Researcher: The target is toluene-4-monooxygenase system protein D: MTAAQTPATDQEKLVGPVVRGFDPSIVDAVIEAAYADNPDADIVIDDHAGYVRIHAPRFLRITRASLETAAGQEFPLHSLEPALVGFAGRIRYLGDDELHFYLDREE

The starting binder is this nanobody: EVQLVESGGGVVQPGGSLRLSCAASGFTRPPPYMYWYRQAAGIERELIASIIIPAPPAYVDSVKGRFTISRDNSENTMYLQMNSLRAEDTGLYYCARALIYRINRPPISPSEVDYWGQGTLVTVSS

The two are predicted to dock like this:
Amino acid sequence: MTAAQTPATDQEKLVGPVVRGFDPSIVDAVIEAAYADNPDADIVIDDHAGYVRIHAPRFLRITRASLETAAGQEFPLHSLEPALVGFAGRIRYLGDDELHFYLDREE
Amino acid sequence: EVQLVESGGGVVQPGGSLRLSCAASGFTRPPPYMYWYRQAAGIERELIASIIIPAPPAYVDSVKGRFTISRDNSENTMYLQMNSLRAEDTGLYYCARALIYRINRPPISPSEVDYWGQGTLVTVSS
């Protein structure tokens, strides 16, 4: 075995956005919103030079309200699109209010 | 190139104070987080304090209330204010950064650290 076996929560697939790292205001707003909207989640940040992965096991919720609080200004969910280079899992917009990242149906 | 440089160590009597600095360079954005570790002779490095924005700073119990981590608003320097120093605080102090980190979980093991400073020595003796 080439890697250590971890608890069941560490075996779960991560989901969430991949954000361009050269726009620190957007990166910081998404991190702050992820923290606010997912208080019980184990949020994992993978900070590469060109992009930042902001992920959680199985489910990650980002709300417009939290993005606006973090940014100190209006922040419609579509304003993330130029900064999103990708995501893990699947993505769903719930109206203008929330953005969810989640797993496919279980095996 | 990413560099972390600690300074501010020295010799101090019990009950005294020191302020450590960690200057960081070579990052694409100001680091929103930093870890402080210490290493006593013959012991593995241990995490003692962390700041990971937006979460509040966290401390191990042995330093809580005596040590304070803070960040310069120019954003390339972090500080560890150490008050009420004790003999058991003697050791080599390192700042550290990990490329993969967790906001809601304090510390990672030393093996998960990607960047270390050179260390600054703190000696607390009477």

Where do they meet?

Modeller: On an acidic face of the target, where a helix carrying Asp28, Ile31, Glu32 and Tyr35 lies beside a strand that includes Val44 to Asp47. The nanobody's CDR3 loop pairs with that strand, CDR2 rests on the helix, and CDR1 reaches both. All structures here are computed, and every binding outcome is a prediction drawn from them, not a measurement.

Researcher: What do R29N and R102N do?

Modeller: Binder Arg29 forms salt bridges with target Asp28 and Asp47, while Arg102 pairs with target Asp42 and lies against Val44. The variant comes out far behind the start in the prediction. It has no reliable pose, but losing two positive charges plausibly hurts against this acidic face.

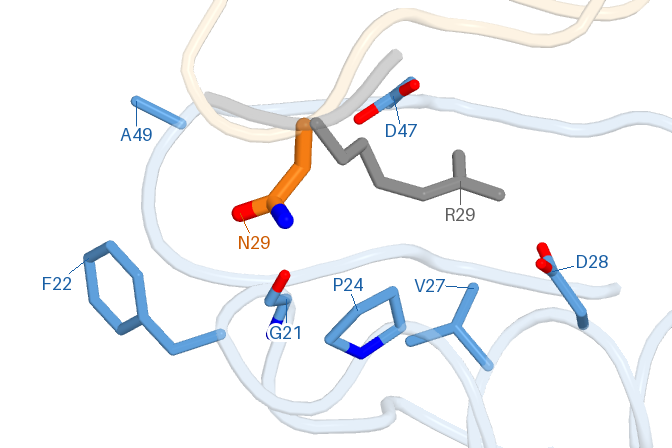
R29N laid onto the earlier pose, with the old side chain gray, the new one orange, and target residues, including Asp28 and Asp47, blue. The close-ups each come from a single predicted structure, whose polar contacts are dashed; the text follows the consensus of the predictions, so the two can differ.

Researcher: And P54N with R102K?

Modeller: Binder Pro54 rests on target Glu32 and Tyr35, and Arg102 on target Asp42 and Val44. This pair falls far behind the start, with no dependable placement. Lysine preserves the charge, so losing proline's rigid ring or arginine's geometry may matter.

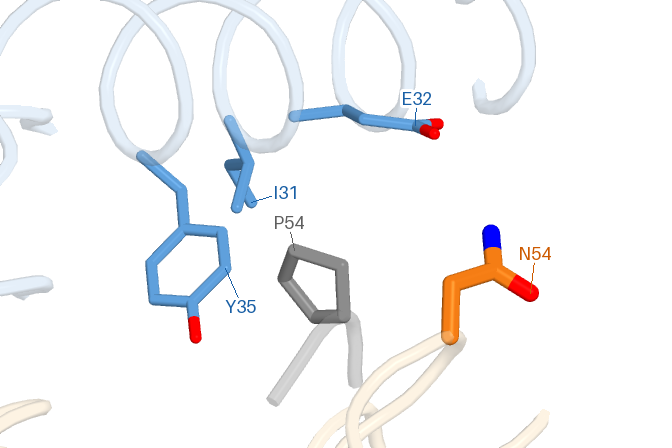
P54N laid onto the earlier pose, by target Ile31, Glu32 and Tyr35.

Researcher: What about I100R and Y101F?

Modeller: Binder Ile100 touches target Asp46, and Tyr101 lies against target Ile45, their backbones hydrogen bonded. The prediction puts this ahead, making it the best design so far. Arg100 gains a salt bridge to target Asp46 and contact with Val44, Phe101 keeps tyrosine's contacts, and binder Tyr33 gains a hydrogen bond to target Asp47. The long, positive side chain probably helps, though neither change is isolated.

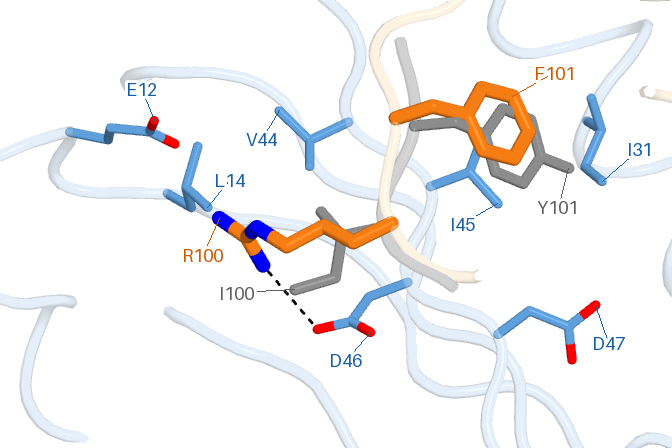
I100R and Y101F beside target Val44, Ile45 and Asp46.

Researcher: From there, R29S and R100T?

Modeller: Binder Arg29 now sits against target Pro24, while Arg100 spans target Val44 and Asp46. The variant comes out behind. Ser29 only grazes target Gly21 and Val52, and Thr100 offers just a hydrogen bond to target Asp46. Shorter reach and lost charge may both contribute.

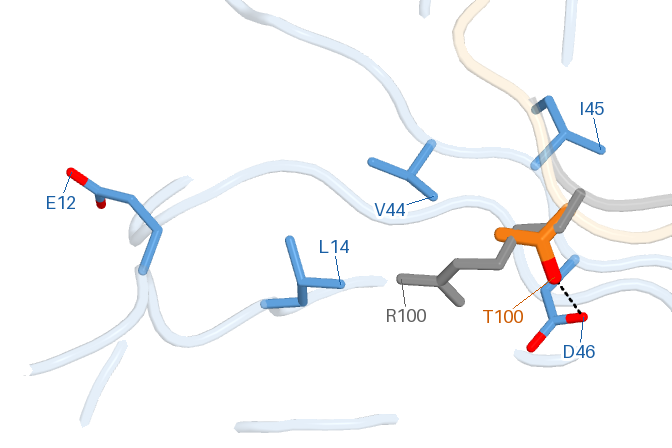
R100T near target Val44 and Asp46.

Researcher: How about A55L and L99H?

Modeller: Binder Ala55 touches target Tyr35, and Leu99 contacts target Asp47, sharing a backbone hydrogen bond. In the prediction this lands far behind. No trustworthy pose emerges, so crowding at the helix or disturbed strand pairing are only possibilities.

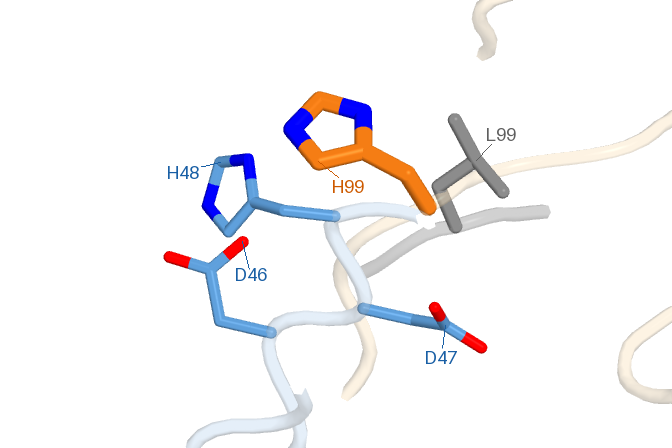
L99H beside target Asp46, Asp47 and His48.

Researcher: R29N with A55D?

Modeller: Binder Arg29 and Ala55 meet target Pro24 and Tyr35, respectively. This comes out far behind, without a settled pose. Removing a positive charge and adding a negative one probably suits the acidic site poorly.

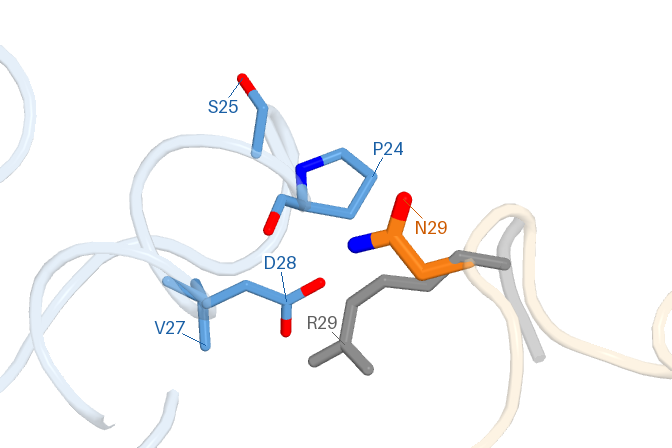
R29N laid onto the earlier pose, near target Pro24 and Asp28.

Researcher: What happens with R100F and R102N?

Modeller: These binder arginines pair with target Asp46 and Asp42, and both touch target Val44. The variant drops far behind in the prediction. Its placement is uncertain, but neither replacement can form a salt bridge, a likely cost.

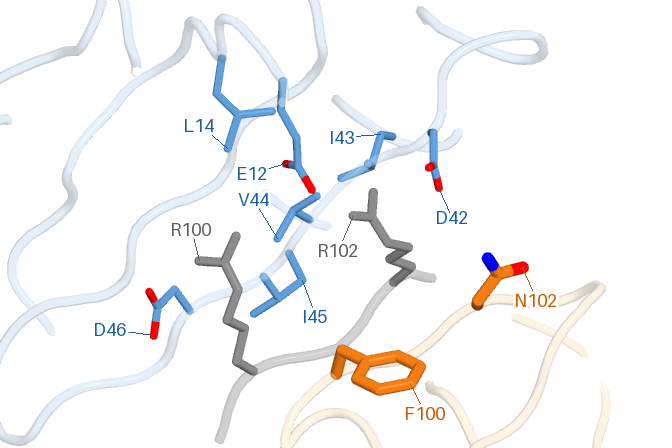
R100F and R102N laid onto the earlier pose, along target Asp42, Val44 and Asp46.

Researcher: And P54G with I103V?

Modeller: Binder Pro54 lies on target Glu32 and Tyr35. Binder Ile103 nestles among target Tyr35, Ile43 and Ile45, with a backbone bond to Ile43. The pair comes out behind. Val103 keeps those contacts, but Gly54 hardly reaches the helix. Binder Pro32 and Ile53 gain helix contacts, while Tyr33 loses its bond to target Asp47. A looser CDR2 or valine's smaller surface could be responsible.

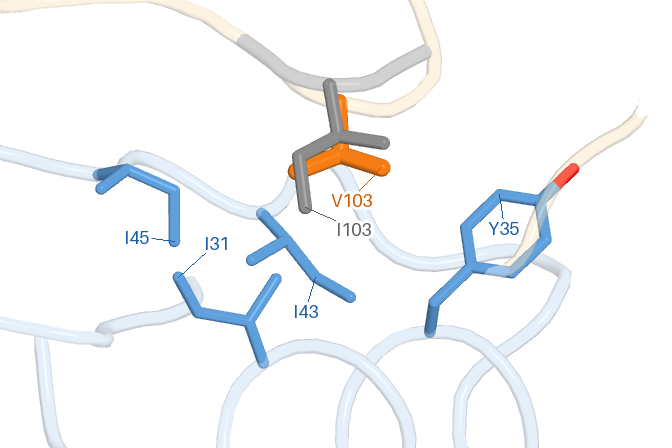
I103V among target Tyr35, Ile43 and Ile45.

Researcher: What if I103V accompanies R100T?

Modeller: Binder Ile103 occupies that same hydrophobic patch, and Arg100 covers target Val44 and Asp46. The prediction places this behind the best design so far. Valine again keeps its contacts, while threonine trades packing and a salt bridge for a hydrogen bond to target Asp46. That is the more visible loss, though either change could matter.

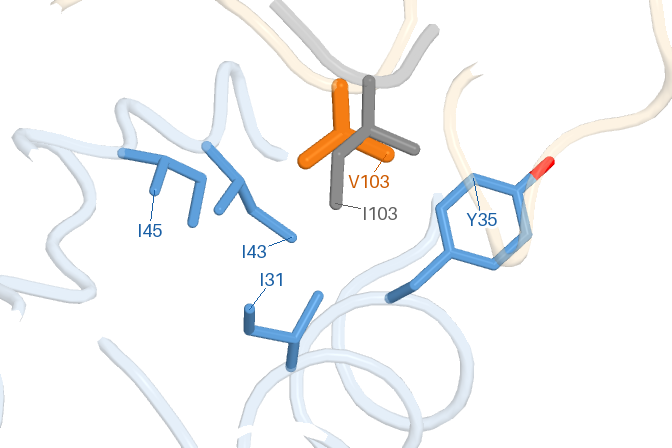
I103V with target Ile31, Tyr35, Ile43 and Ile45.

Researcher: How do R100K and P107F fare?

Modeller: Binder Arg100 has its salt bridge to target Asp46, whereas Pro107 has no lasting target contact. This comes out ahead in the prediction, and both changes carry forward. Lys100 lies along target Val44 and Asp46 without the salt bridge, and Phe107 finds no steady partner. The contacts don't explain the gain.

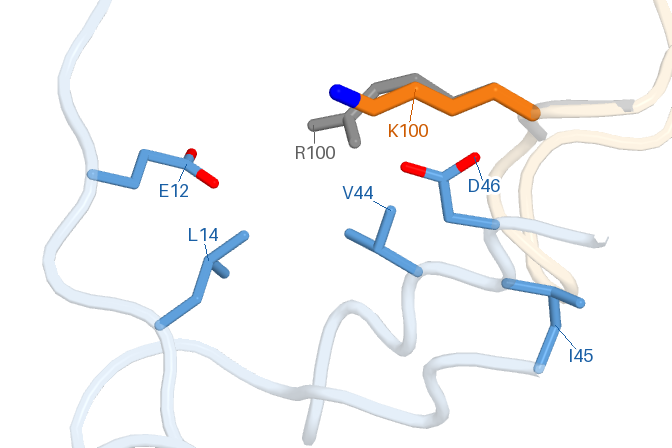
R100K beside target Val44 and Asp46.

Researcher: Then P32L and K100I?

Modeller: Binder Pro32 just brushes target Asp28, and Lys100 spans target Val44 and Asp46. The variant falls behind. Leu32 makes fuller contact with target Asp28, but Ile100 touches only target Asp46, suggesting again that length and positive charge help there.

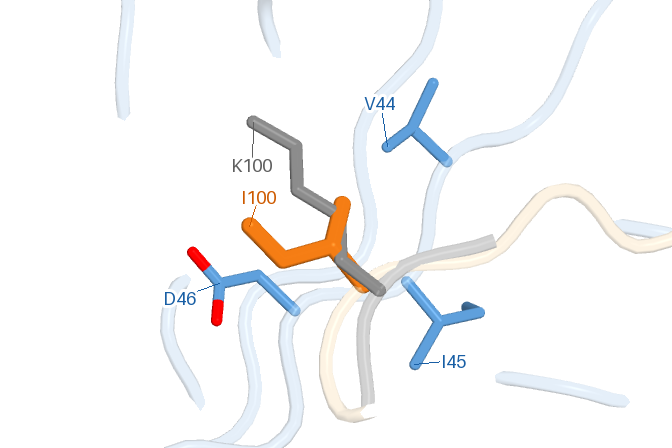
K100I by target Val44, Ile45 and Asp46.

Researcher: What about P32M with Y33W?

Modeller: Binder Pro32 skims target Asp28, and Tyr33 leans on target Asp47 and hydrogen bonds to it. This comes out about level in the prediction, so it isn't kept. Met32 contacts target Asp28, Trp33 reaches target Ile31, Ile45 and Asp47, and binder Arg29 bonds to target Gly21's backbone. These gains may merely offset the lost hydrogen bond.

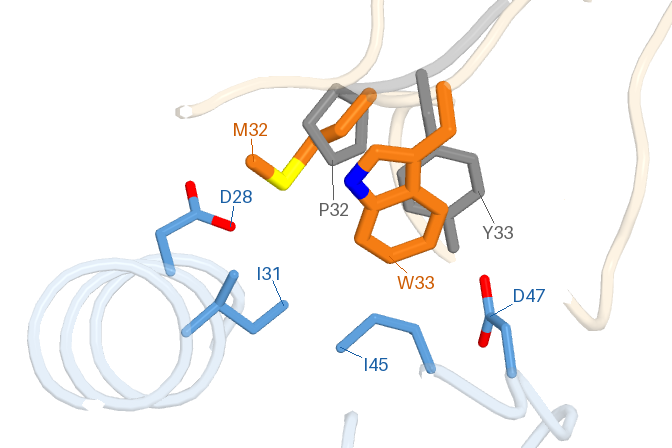
P32M and Y33W near target Asp28, Ile31, Ile45 and Asp47.

Researcher: L99K and I103Q?

Modeller: Binder Leu99 and Ile103 make backbone bonds to target Asp47 and Ile43, and Ile103 also fills the patch by target Tyr35 and Ile45. The prediction leaves this far behind, with no convincing pose. Polar glutamine probably fits that patch badly, though lysine may contribute.

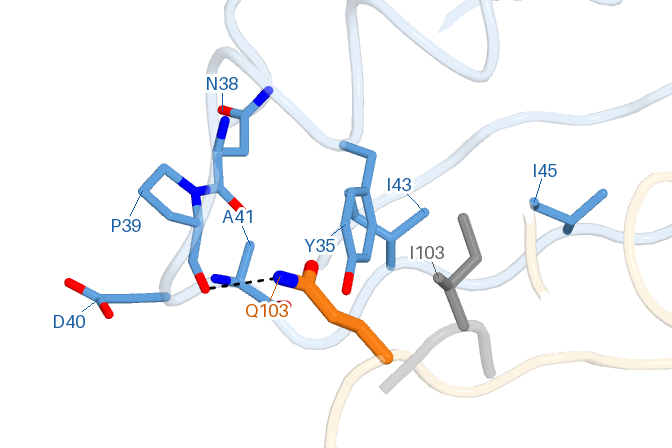
I103Q among target Tyr35, Ile43 and Ile45.

Researcher: And A55I with K100I?

Modeller: Binder Ala55 meets target Tyr35, and Lys100 target Val44 and Asp46. The variant comes out far behind and cannot be placed reliably. K100I did less harm alongside P32L, so branched bulk at binder position 55 is a reasonable suspect.

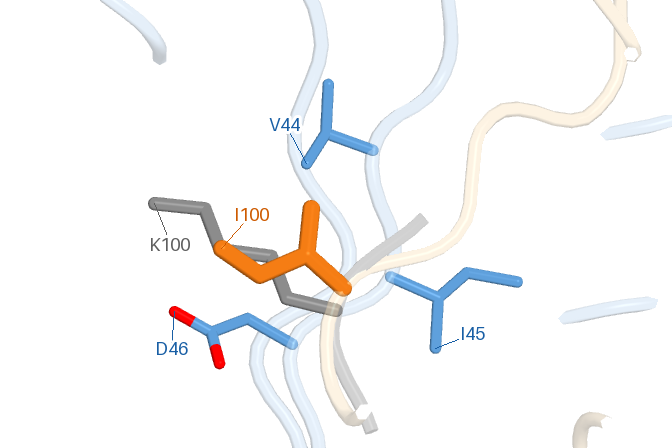
K100I alongside target Val44, Ile45 and Asp46.

Researcher: What do P32N and R102G do?

Modeller: Binder Pro32 grazes target Asp28, while Arg102 pairs with target Glu12 and Asp42 and touches Val44. The prediction is roughly level, and the best design so far stands. Asn32 hydrogen bonds to target Asp28, Gly102 makes little contact, and binder Arg97 and Arg105 lose their salt bridges to target Asp47 and Asp42. The new bond may compensate, but the contacts explain this poorly. Evidently Arg102 is not indispensable here.

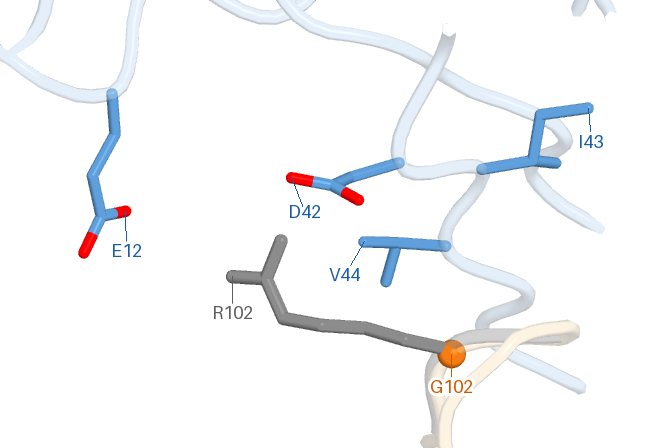
R102G near target Glu12, Asp42 and Val44.

Researcher: How about L99T and F101E?

Modeller: Binder Leu99 and Phe101 pair with the backbones of target Asp47 and Ile45, and Phe101 also rests against Ile45. This ends up far behind in the prediction, lacking a credible pose. Glutamate would put negative charge on a hydrophobic contact near several acids, though threonine's effect can't be separated.

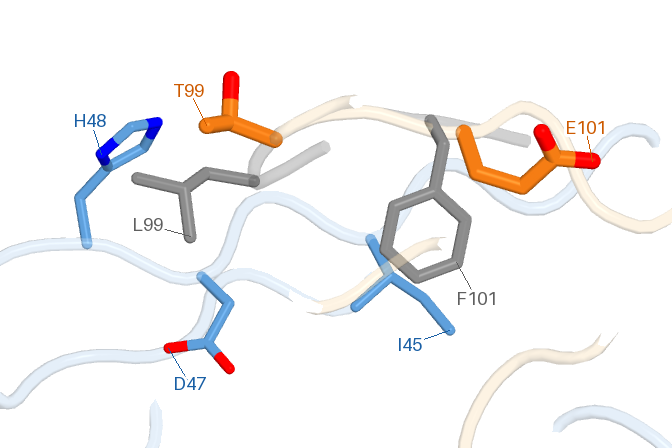
L99T and F101E beside target Ile45, Asp47 and His48.

Researcher: Y33A with I53F?

Modeller: Binder Tyr33 touches and hydrogen bonds to target Asp47, while Ile53 scarcely reaches target Ile31. The variant comes out far ahead in the prediction and becomes the best design so far. Ala33 has no steady contact, but Phe53 spreads across target Asp28, Ile31 and Glu32, and binder Arg29 bonds to the backbones of target Gly21 and His48. The ring probably covers the helix better, perhaps using room freed by alanine, but the credit belongs to the pair.

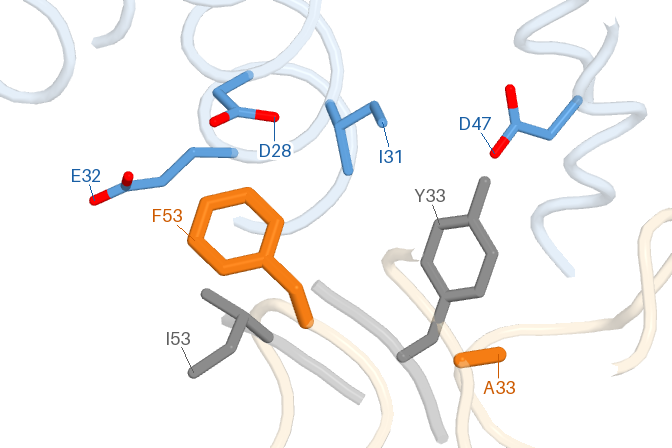
Y33A and I53F by target Asp28, Ile31, Glu32 and Asp47.

Researcher: And A55L with F101L?

Modeller: Binder Ala55 touches target Tyr35, and Phe101 has its packing and backbone bond with target Ile45. This comes out behind. Both leucines preserve those contacts, and binder Pro32 gains one with target Ile45. The contacts show no clear cause, though the leucines may fit less snugly.

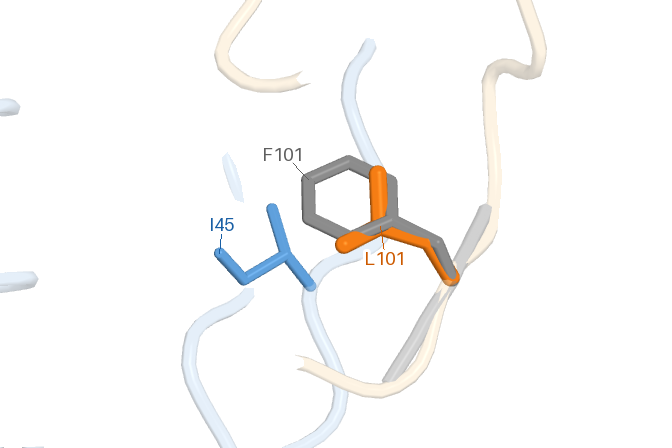
F101L against target Ile45.

Researcher: Which design is best overall?

Modeller: The one carrying Y33A, I53F, I100K, Y101F and P107F, which comes out far ahead of the start in the prediction, with a confidently modelled interface: EVQLVESGGGVVQPGGSLRLSCAASGFTRPPPAMYWYRQAAGIERELIASIIFPAPPAYVDSVKGRFTISRDNSENTMYLQMNSLRAEDTGLYYCARALKFRINRPFISPSEVDYWGQGTLVTVSS

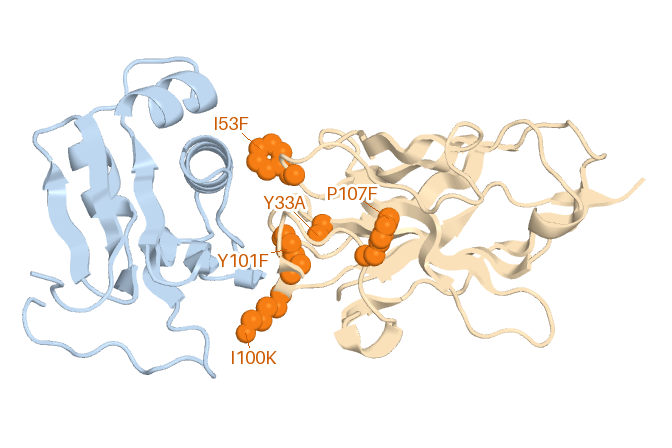
The final complex, with the target pale blue, the binder pale orange, and side chains that differ from the start as orange spheres.

Researcher: So what does this target want from a binder?

Modeller: The predictions favor a CDR3 whose residues 99, 101 and 103 pair with the backbones of target Asp47, Ile45 and Ile43. Leucine, phenylalanine and isoleucine suit those binder positions, with the latter two covering target Ile45. Binder position 100 favors a long, positive side chain across target Val44 and Asp46, even without a salt bridge.

Against the helix, they favor binder Phe53 together with a small Ala33, plus Pro54 and a compact Ala55 at target Tyr35. Binder arginines at 29, 97, 102 and 105 complement the surrounding acids, although Arg102 can go in at least one setting.

They disfavor removing several positive charges, adding acids at binder positions 55 or 101, putting bulk at 55, and making 103 smaller or polar. Because the changes come in pairs, each preference for a single position remains an inference.